An antibody Fv against the transcriptional regulator NikR

The target is NikR, a CopG family transcriptional regulator from Haloredivivus sp., and the sequence used may be one domain of it. All structures and changes in binding described here come from computed assessments of predicted interfaces, and none is measured.

Target sequence: MSGLHQDLNDRDELRGEMNAVIVVRHPHKHEHGISEISHRFDDVVTTQLHSKLNSEKCLEVFHTNGSAEKIIEFYNQLEGSKHTESVNILPQNTP

Starting design, with each chain numbered sequentially: VH: QVQLVQSGPEVKKPGTSMKISCKASGFTSGYDGAQWVRQARGQRLEWIGWIDTKDGETNYAQKFQERVTITRDMSTSTAYMELSSLRSEDTAVYYCAASYTPHSAMYYWGQGTLVTVSS VL: DIQMTQSPSSLSASVGDRVTITCRASQSIYRFLNWYQQKPGRAPKLLIYAASFLRSGVPSRFSGSGSGTDFTLTISSLQPEDFATYYCQQSLSDPLTFGQGTKLEIK

Computed backbone of the complex, before any changes:
């Protein structure tokens, strides 16, 4: 997703604490691989929602809060994983 | 702020072993990887291996596989790296580092421990 | 093993210069590329992770770009404290590997 990567680059200010939503599309058969990654980041994952997109594909929605650096590492490991088809991150401004 | 404090320099004879400690302070959780890297004079950084601090799983570079042991003591927040059958080419500064996962970026580094192997 | 090749091996520059250092991986590493700064007698310091994200506390004159095999570290206006050796490092697969380093010297 080149456009999302450009957005993250243009937001060099993603430092300190942040809230973000990470959306992952993956095949059903790769659910274990997604869980292995997310378990290492459980201290920044506040909510995880699993949804069935269709008969063979799933969507994970991770609400994250905490260190921006750790959240970006989580995103990078998901995006670089062969278990994922797409990964999008939506930073949320804090009040 | 995380700080990593390593044990002091060592001078060793070939064929012996050395063991370096790396004590973490200033953090409570979130850093699941302790990694070891060395640097000989004038050379690039060379990765040795990591330990997963949650379960003690390790992985080592093949070059070191038969000679290195990385361990941790959760009660003291200390990681250890032992290298056996020392050779002169093992002379280097040895660093420990903390990372969010065992193989991710190395966010905090110890001060380094000079190990000199000479006959 | 994934080989990391930096260019140049060394360069001389003046305070205020724009400096660019490149790093090439022998195969795609996606964005699993980190940059470290090392001063003599000191441990390396993480500057940039995930190819382009600045470590907290790193000055904004540092920037990283690239994905796949080709990566760039840029210092937009060199400061006296920036004279150091810079290393790229891949974190995609074990063994983790570093580039050979780029020594940045005054003048």
């Amino acid at each position: 997703m080149s456009g999302l990567h450009q957005d993250l680059n243009d937001r060099d200010e993603l430092r300190g604490e942040m809230n973000a939503v990470i959306v992952v599309r993956h095949p059903h058969k790769h659910e274990h691989g997604i869980s292995e990654i997310s378990h290492r980041f459980d201290d920044v994952v506040t909510t995880q929602l699993h949804s069935k997109l269709n008969s063979e594909k799933c969507l994970e929605v991770f609400h994250t809060n905490g260190s921006a650096e750790k959240i970006i590492e989580f995103y990078n490991q998901l995006e670089g994983s062969k278990h994922t088809e797409s990964v999008n991150i939506l930073p949320q401004n804090t009040p | 702020q995380v700080q990593l404090v390593q044990s002091g320099p060592e001078v060793k004879k070939p064929g012996t072993s050395m063991k370096i400690s790396c004590k973490a302070s200033g953090f409570t959780s979130g850093y699941d990887g302790a990694q070891w890297v060395r640097q000989a004079r004038g050379q690039r950084l060379e990765w040795i291996g990591w330990i997963d601090t949650k379960d003690g799983e390790t992985n080592y570079a093949q070059k070191f596989q038969e000679r290195v042991t990385i361990t941790r003591d959760m009660s003291t927040s200390t990681a250890y790296m032992e290298l056996s059958s020392l050779r002169s080419e093992d002379t280097a500064v040895y660093y420990c580092a903390a990372s969010y996962t065992p193989h991710s970026a190395m966010y905090y580094w110890g001060q380094g421990t000079l190990v000199t192997v000479s006959s | 093993d994934i080989q990391m090749t930096q260019s140049p091996s060394s360069l001389s520059a003046s305070v205020g210069d724009r400096v660019t250092i490149t790093c090439r991986a022998s195969q795609s590493i996606y964005r699993f590329l980190n940059w470290y700064q090392q001063k003599p007698g000191r441990a390396p310091k993480l500057l940039i992770y995930a190819a382009s994200f600045l470590r907290s506390g790193v000055p904004s004159r540092f920037s990283g770009s690239g994905s796949g095999t080709d990566f760039t570290l840029t210092i937009s206006s060199l400061q006296p404290e920036d004279f150091a050796t810079y290393y790229c490092q891949q974190s995609l697969s074990d063994p983790l590997t570093f580039g050979q380093g780029t020594k940045l010297e005054i003048k």

The starting design sits on a mostly helical face of the target. Heavy CDR-H3 lies across target R40, F41, E69, K70, E73 and Q77, while heavy D52 forms a salt bridge with target R40. Light CDR-L1 reaches target H5, N76, Q77 and G80. Light CDR-L2 and the neighbouring framework cover target L8, R15, E69 and I72. Each variant is made from the working design, the best so far, and compared with it.

The first variant, heavy D52R/P102D, is predicted to bind worse. Both original residues meet target R40, heavy D52 by a salt bridge and heavy P102 by packing. Arginine at heavy 52 would turn attraction into repulsion, and the proline's loss could loosen CDR-H3, but no reliable pose emerges to test either idea.

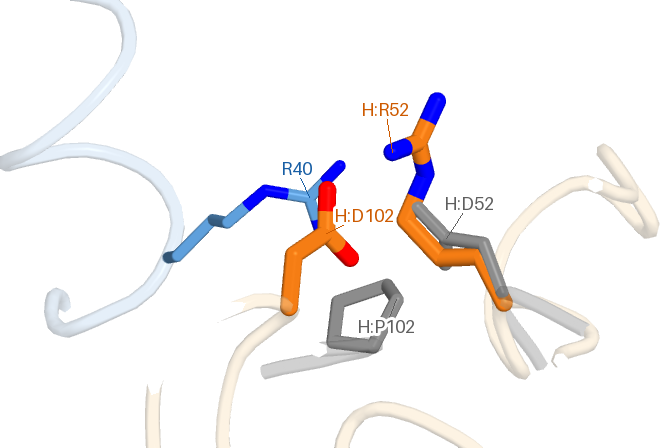
Heavy D52R/P102D overlaid on the earlier pose near target R40, with old side chains gray, new ones orange and target residues blue. In every panel, a dashed line is a polar contact in that particular model; a bond that most other predictions lack is treated as absent in the text.

Heavy Y100R with light Y30T is expected to be a much weaker binder. The heavy tyrosine rests against target E69 and K70, and the light one against target G80. The variant cannot be placed with confidence. Losing both rings may remove too much packing surface, and the starting design stays.

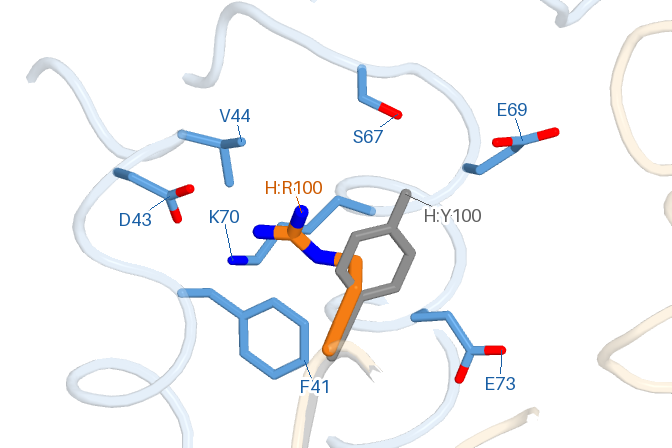
Heavy Y100R overlaid on the earlier pose, near target E69, K70 and E73.

Heavy Y100F with light Y30K is predicted to bind better. Phenylalanine keeps the packing on target E69 and K70 and extends it to E73, suggesting that a ring can lie along these long side chains without a hydroxyl. The lysine still rests on target G80 and adds a hydrogen bond to its backbone. Either edit may account for the gain, and both enter the working design.

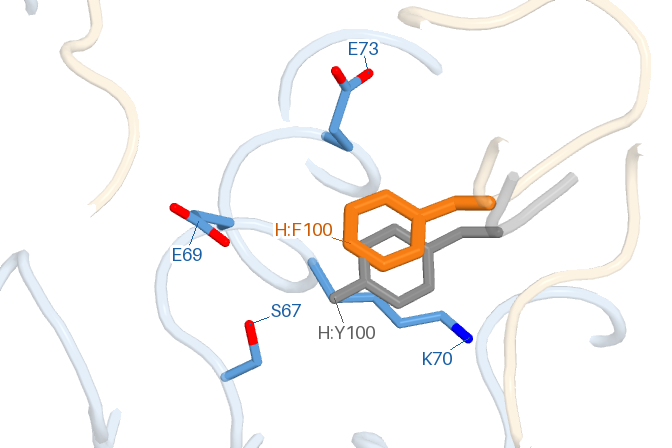
Heavy Y100F beside target S67, E69, K70 and E73.

Light I29V is expected to give a stronger binder and is carried forward. Neither residue touches the target consistently, so contacts do not explain the result. The smaller side chain might change how CDR-L1 settles.

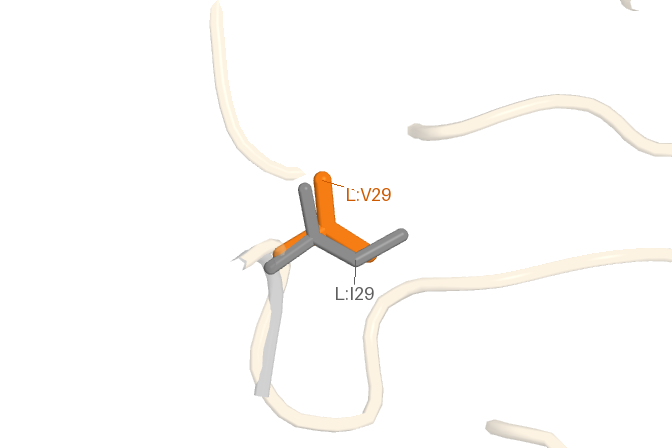
Light I29V, with no target residue close enough to be drawn.

With heavy P102N/S104T, the design is predicted to bind far worse. Heavy P102 packs against target R40, while heavy S104 only grazes target E73 and Q77. No dependable pose is found for the variant, which is dropped. Proline restricts the backbone, so replacing it may unsettle the loop, though the threonine could also contribute.

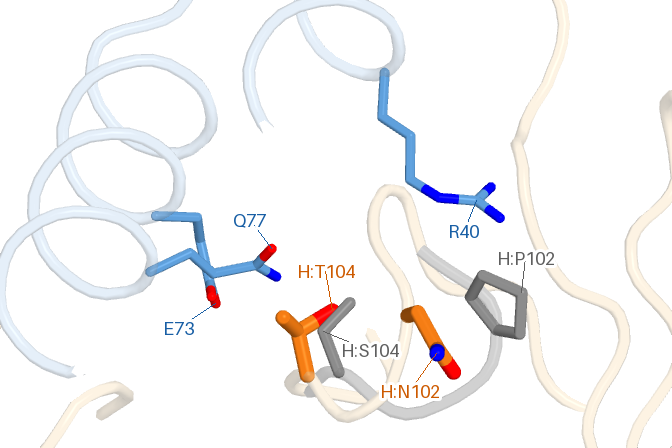
Heavy P102N/S104T overlaid on the earlier pose, near target R40, E73 and Q77.

Heavy G30D/S104T is expected to be a stronger binder, and both edits join the working design. Threonine, with its extra methyl group, packs against target E73 where serine only brushes it. The aspartate keeps the backbone hydrogen bond to target K70, although it brings a like charge near target D43. Target Q77 exchanges its hydrogen bond with heavy T101 for one with the heavy H103 backbone. The gain cannot be divided between the edits, but threonine's acceptance here casts suspicion on heavy P102N in the previous variant.

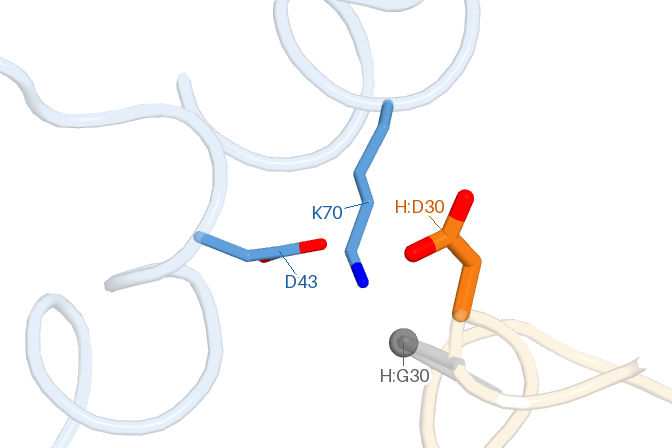
Heavy G30D beside target D43 and K70.

Heavy H103N with light L92F is predicted to bind worse and is set aside. The histidine's backbone hydrogen bond to target Q77 gives way to a glancing contact, and neither residue at light 92 engages the target steadily. Target E73 also loses its hydrogen bond with the heavy A105 backbone and its packing with heavy Y107, which suggests a wider shift in CDR-H3.

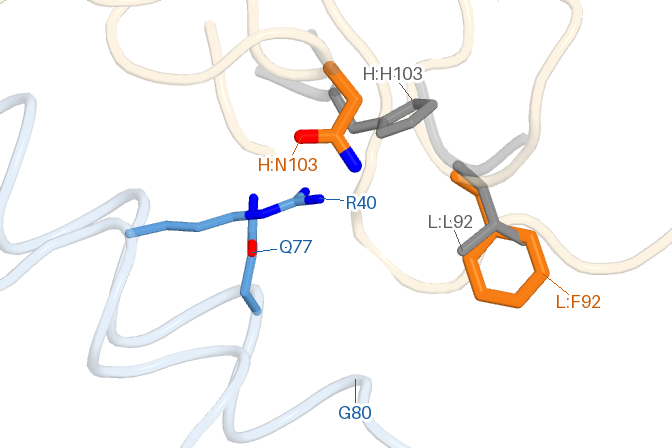
Heavy H103N and light L92F, with target R40, Q77 and G80.

A much weaker binder is expected from heavy D32Y/H103N. Heavy D32 has no lasting target contact to lose, whereas heavy H103 bonds to target Q77. The variant's pose is too uncertain to interpret, but heavy H103N is now common to two losses.

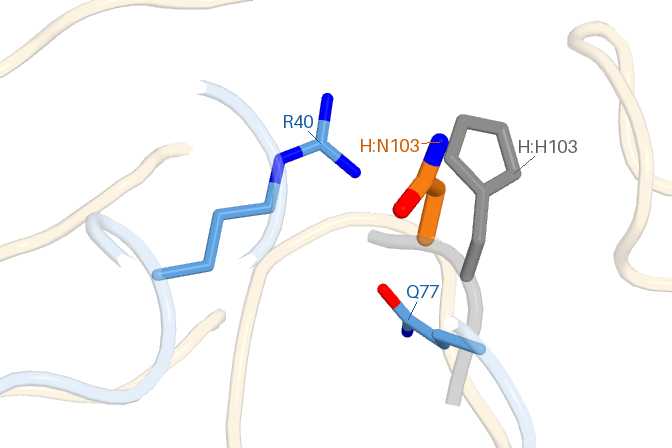
Heavy H103N with target R40 and Q77.

Light A50T/L54E is predicted to bind worse. Threonine keeps the packing on target N76 and adds a hydrogen bond to target E73. Glutamate, however, gives up the leucine's packing on target R15 and forms no salt bridge in return. Backbone bonds from light R31 to target N76 and light V58 to target R15 also disappear. These losses apparently outweigh the gains, which include a salt bridge from heavy K54 to target D42.

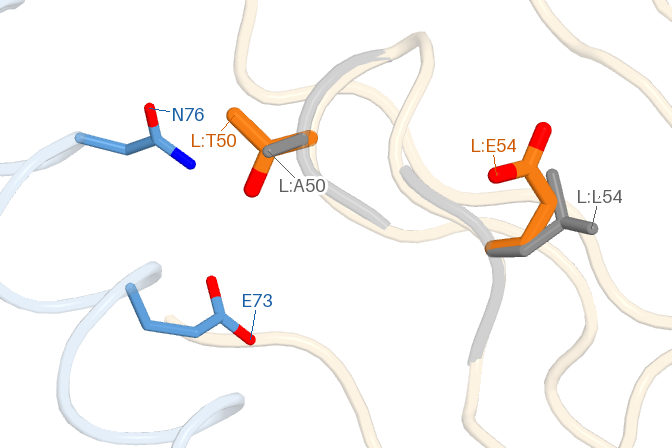
Light A50T/L54E near target E73 and N76, with the old binder overlaid on the new pose.

Heavy D32Y with light S93D is predicted to bind about as well as the working design, which is retained. Neither position holds a steady target contact before or after. Elsewhere, heavy T101 and light S52 gain hydrogen bonds to target Q77 and H5 respectively, while heavy D30 loses both its bond to target K70 and its closeness to target D43. These shifts may roughly cancel.

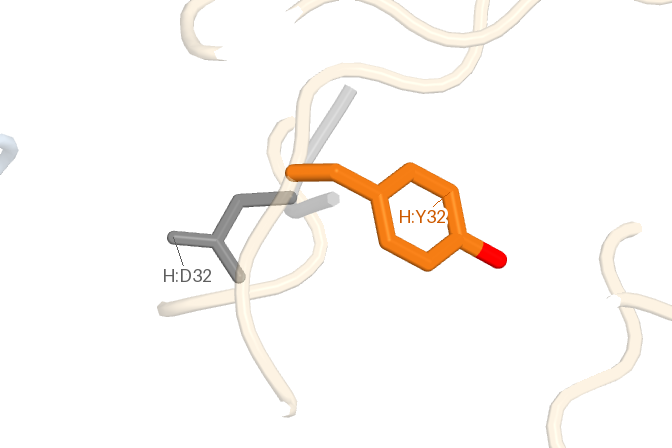
Heavy D32Y, with no target residue close enough to be drawn.

Light F32L/S52D is expected to be a weaker binder. The phenylalanine covers target Q77 and G80, whereas leucine rests on target N76 instead. Aspartate keeps the backbone bond to target N9 and adds a hydrogen bond to target H5. New heavy-chain salt bridges to target R40 and D42 appear, but light R31 and V58 again lose their backbone bonds. The ring's flat surface may matter more than the added polar contacts.

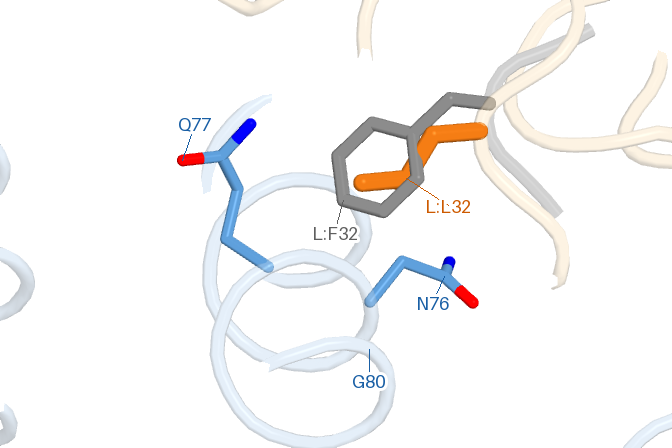
Light F32L beside target N76, Q77 and G80.

Heavy H103N alone is predicted to bind far worse. Asparagine still reaches target Q77, through its side chain in place of the backbone, but heavy Y107 stops packing on target E73 and light V58 loses its bond to target R15. This isolates the edit as costly and suggests that histidine helps seat the wider interface.

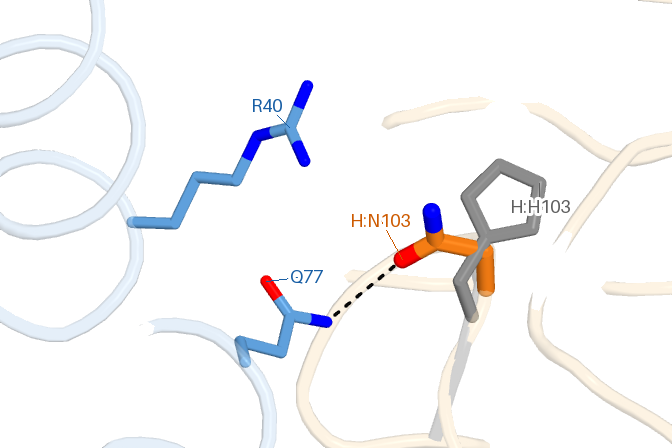
Heavy H103N beside target R40 and Q77.

Heavy T104H is also expected to be a far weaker binder. Threonine packs against target E73, and with histidine no convincing pose is obtained. Since both serine and threonine are accommodated, the likely reason is a space too tight for a ring.

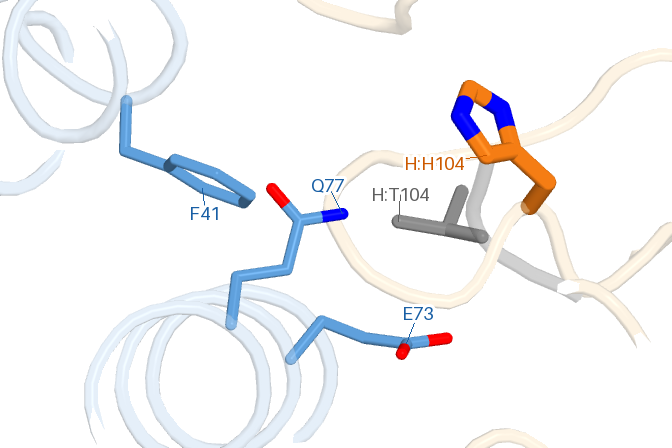
Heavy T104H overlaid on the earlier pose, near target F41, E73 and Q77.

The variant with light F32H/R55N is predicted to bind worse. Histidine packs on target N76 and Q77 but, like leucine before it, leaves target G80. At light 55, the backbone bond to target R15 is replaced by a faint contact with target E69. Either loss could be responsible.

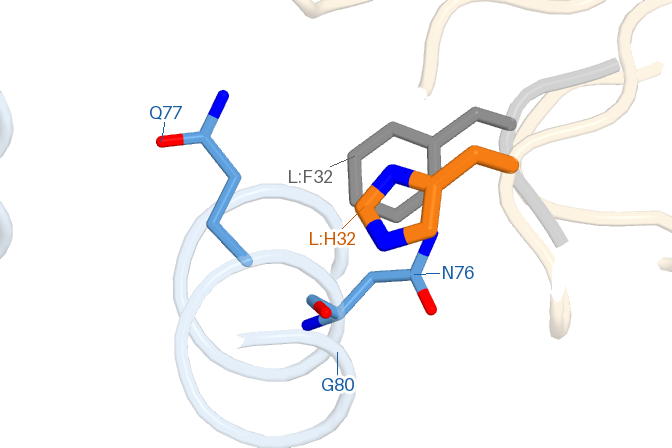
Light F32H beside target N76, Q77 and G80.

Light R31L is expected to make a weaker binder. The backbone bond to target N76 survives, but the arginine's packing and hydrogen bond with target H5 both go. Leucine is shorter and has no polar tip, which probably explains why it cannot take over.

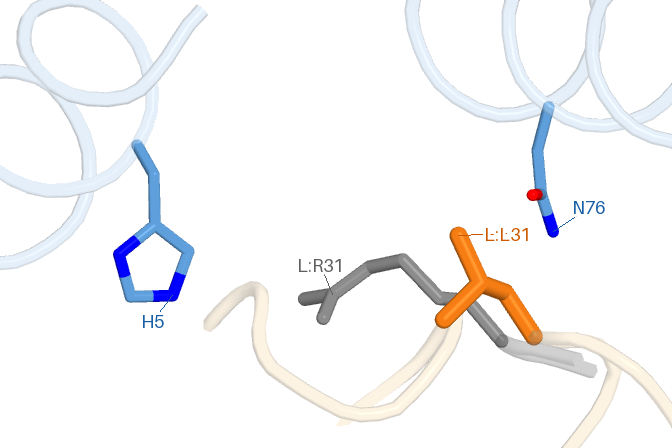
Light R31L with target H5 and N76.

Heavy A105K with light R31H is predicted to bind much worse. The alanine's backbone bonds to target E73, and the arginine engages target H5 and N76. The variant has no trustworthy pose. Lysine may crowd the interface despite the acidic partner nearby, and histidine may lack arginine's reach, but their effects cannot be separated.

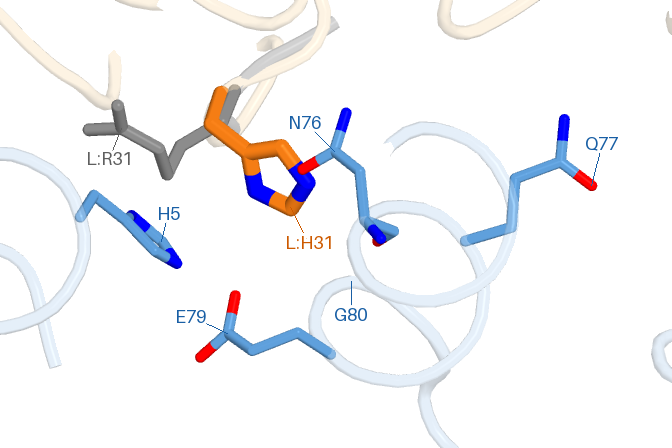
Light R31H overlaid on the earlier pose, near target H5, N76 and Q77.

With light F53N, a weaker binder is expected. Phenylalanine lies on the hydrophobic patch formed by target L8 and I72, while asparagine only skims I72. A smaller, polar side chain presumably leaves this patch poorly covered.

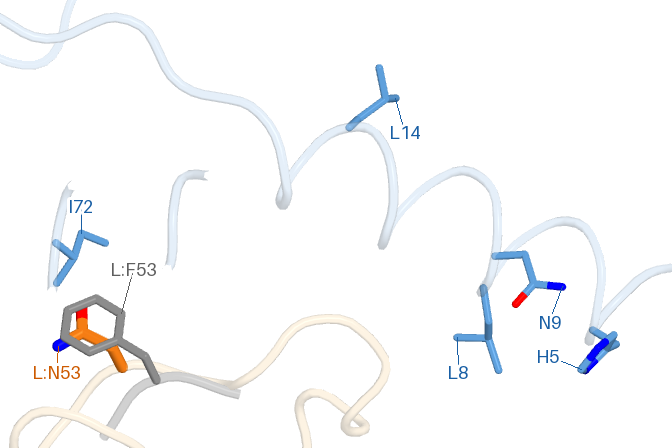
Light F53N near target L8, L14 and I72.

Light F53Y/R55G is predicted to bind worse. Tyrosine keeps the packing on target I72 but loses L8, perhaps because its hydroxyl shifts the ring. Glycine loses the backbone bond to target R15 and stays only loosely in touch with target R15 and E69. A regained bond from heavy T101 to target Q77 does not appear to compensate, and the working design stands.

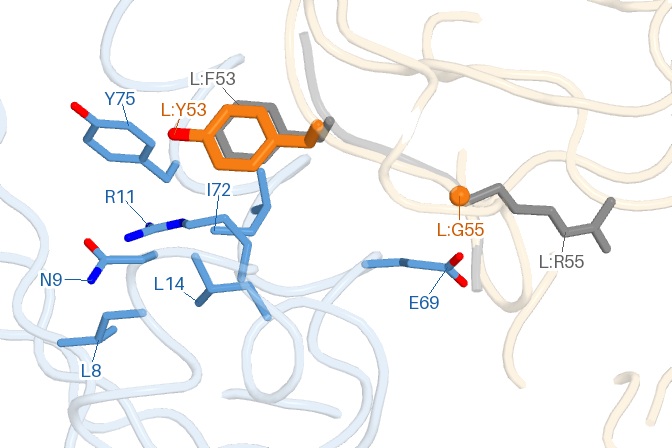
Light F53Y/R55G, with target L8, E69 and I72 among the surrounding residues.

The best design overall carries heavy G30D/Y100F/S104T and light I29V/Y30K. It is predicted to bind far better than the starting design, and its interface is modelled with confidence.

Final design: VH: QVQLVQSGPEVKKPGTSMKISCKASGFTSDYDGAQWVRQARGQRLEWIGWIDTKDGETNYAQKFQERVTITRDMSTSTAYMELSSLRSEDTAVYYCAASFTPHTAMYYWGQGTLVTVSS VL: DIQMTQSPSSLSASVGDRVTITCRASQSVKRFLNWYQQKPGRAPKLLIYAASFLRSGVPSRFSGSGSGTDFTLTISSLQPEDFATYYCQQSLSDPLTFGQGTKLEIK

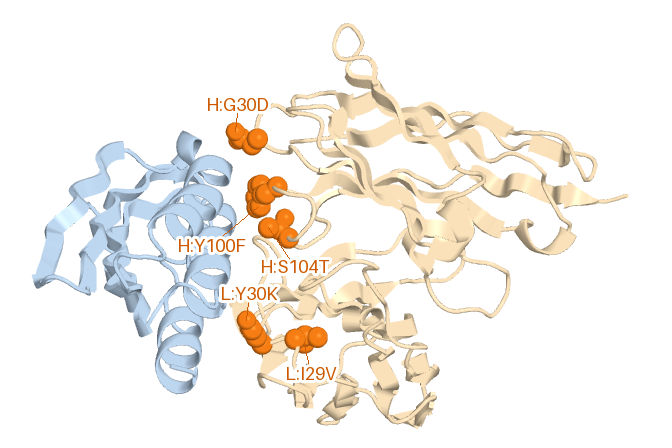
The final complex, with the target pale blue, the binder pale orange and side chains that differ from the start as orange spheres.

On this target, the predictions favor close packing along the helical stretch from E69 to G80. In the heavy chain, that means phenylalanine at 100 over target E69, K70 and E73, histidine at 103 by target Q77, and a small residue such as threonine at 104 against target E73. Heavy D52, opposite target R40, is worth keeping along with heavy P102 and A105, although these were changed only in paired edits.

In the light chain, the predictions favor phenylalanine at 53 on target L8 and I72, the long polar arginine at 31 by target H5, and valine at 29. Paired edits also support light K30 and F32 at target G80, and light L54 and R55 at target R15. The changes to avoid are bulk at heavy 104, asparagine at heavy 103, and polar replacements over the hydrophobic patch. An extra hydrogen bond or salt bridge is not enough in these predictions when existing packing and backbone bonds are lost along the way.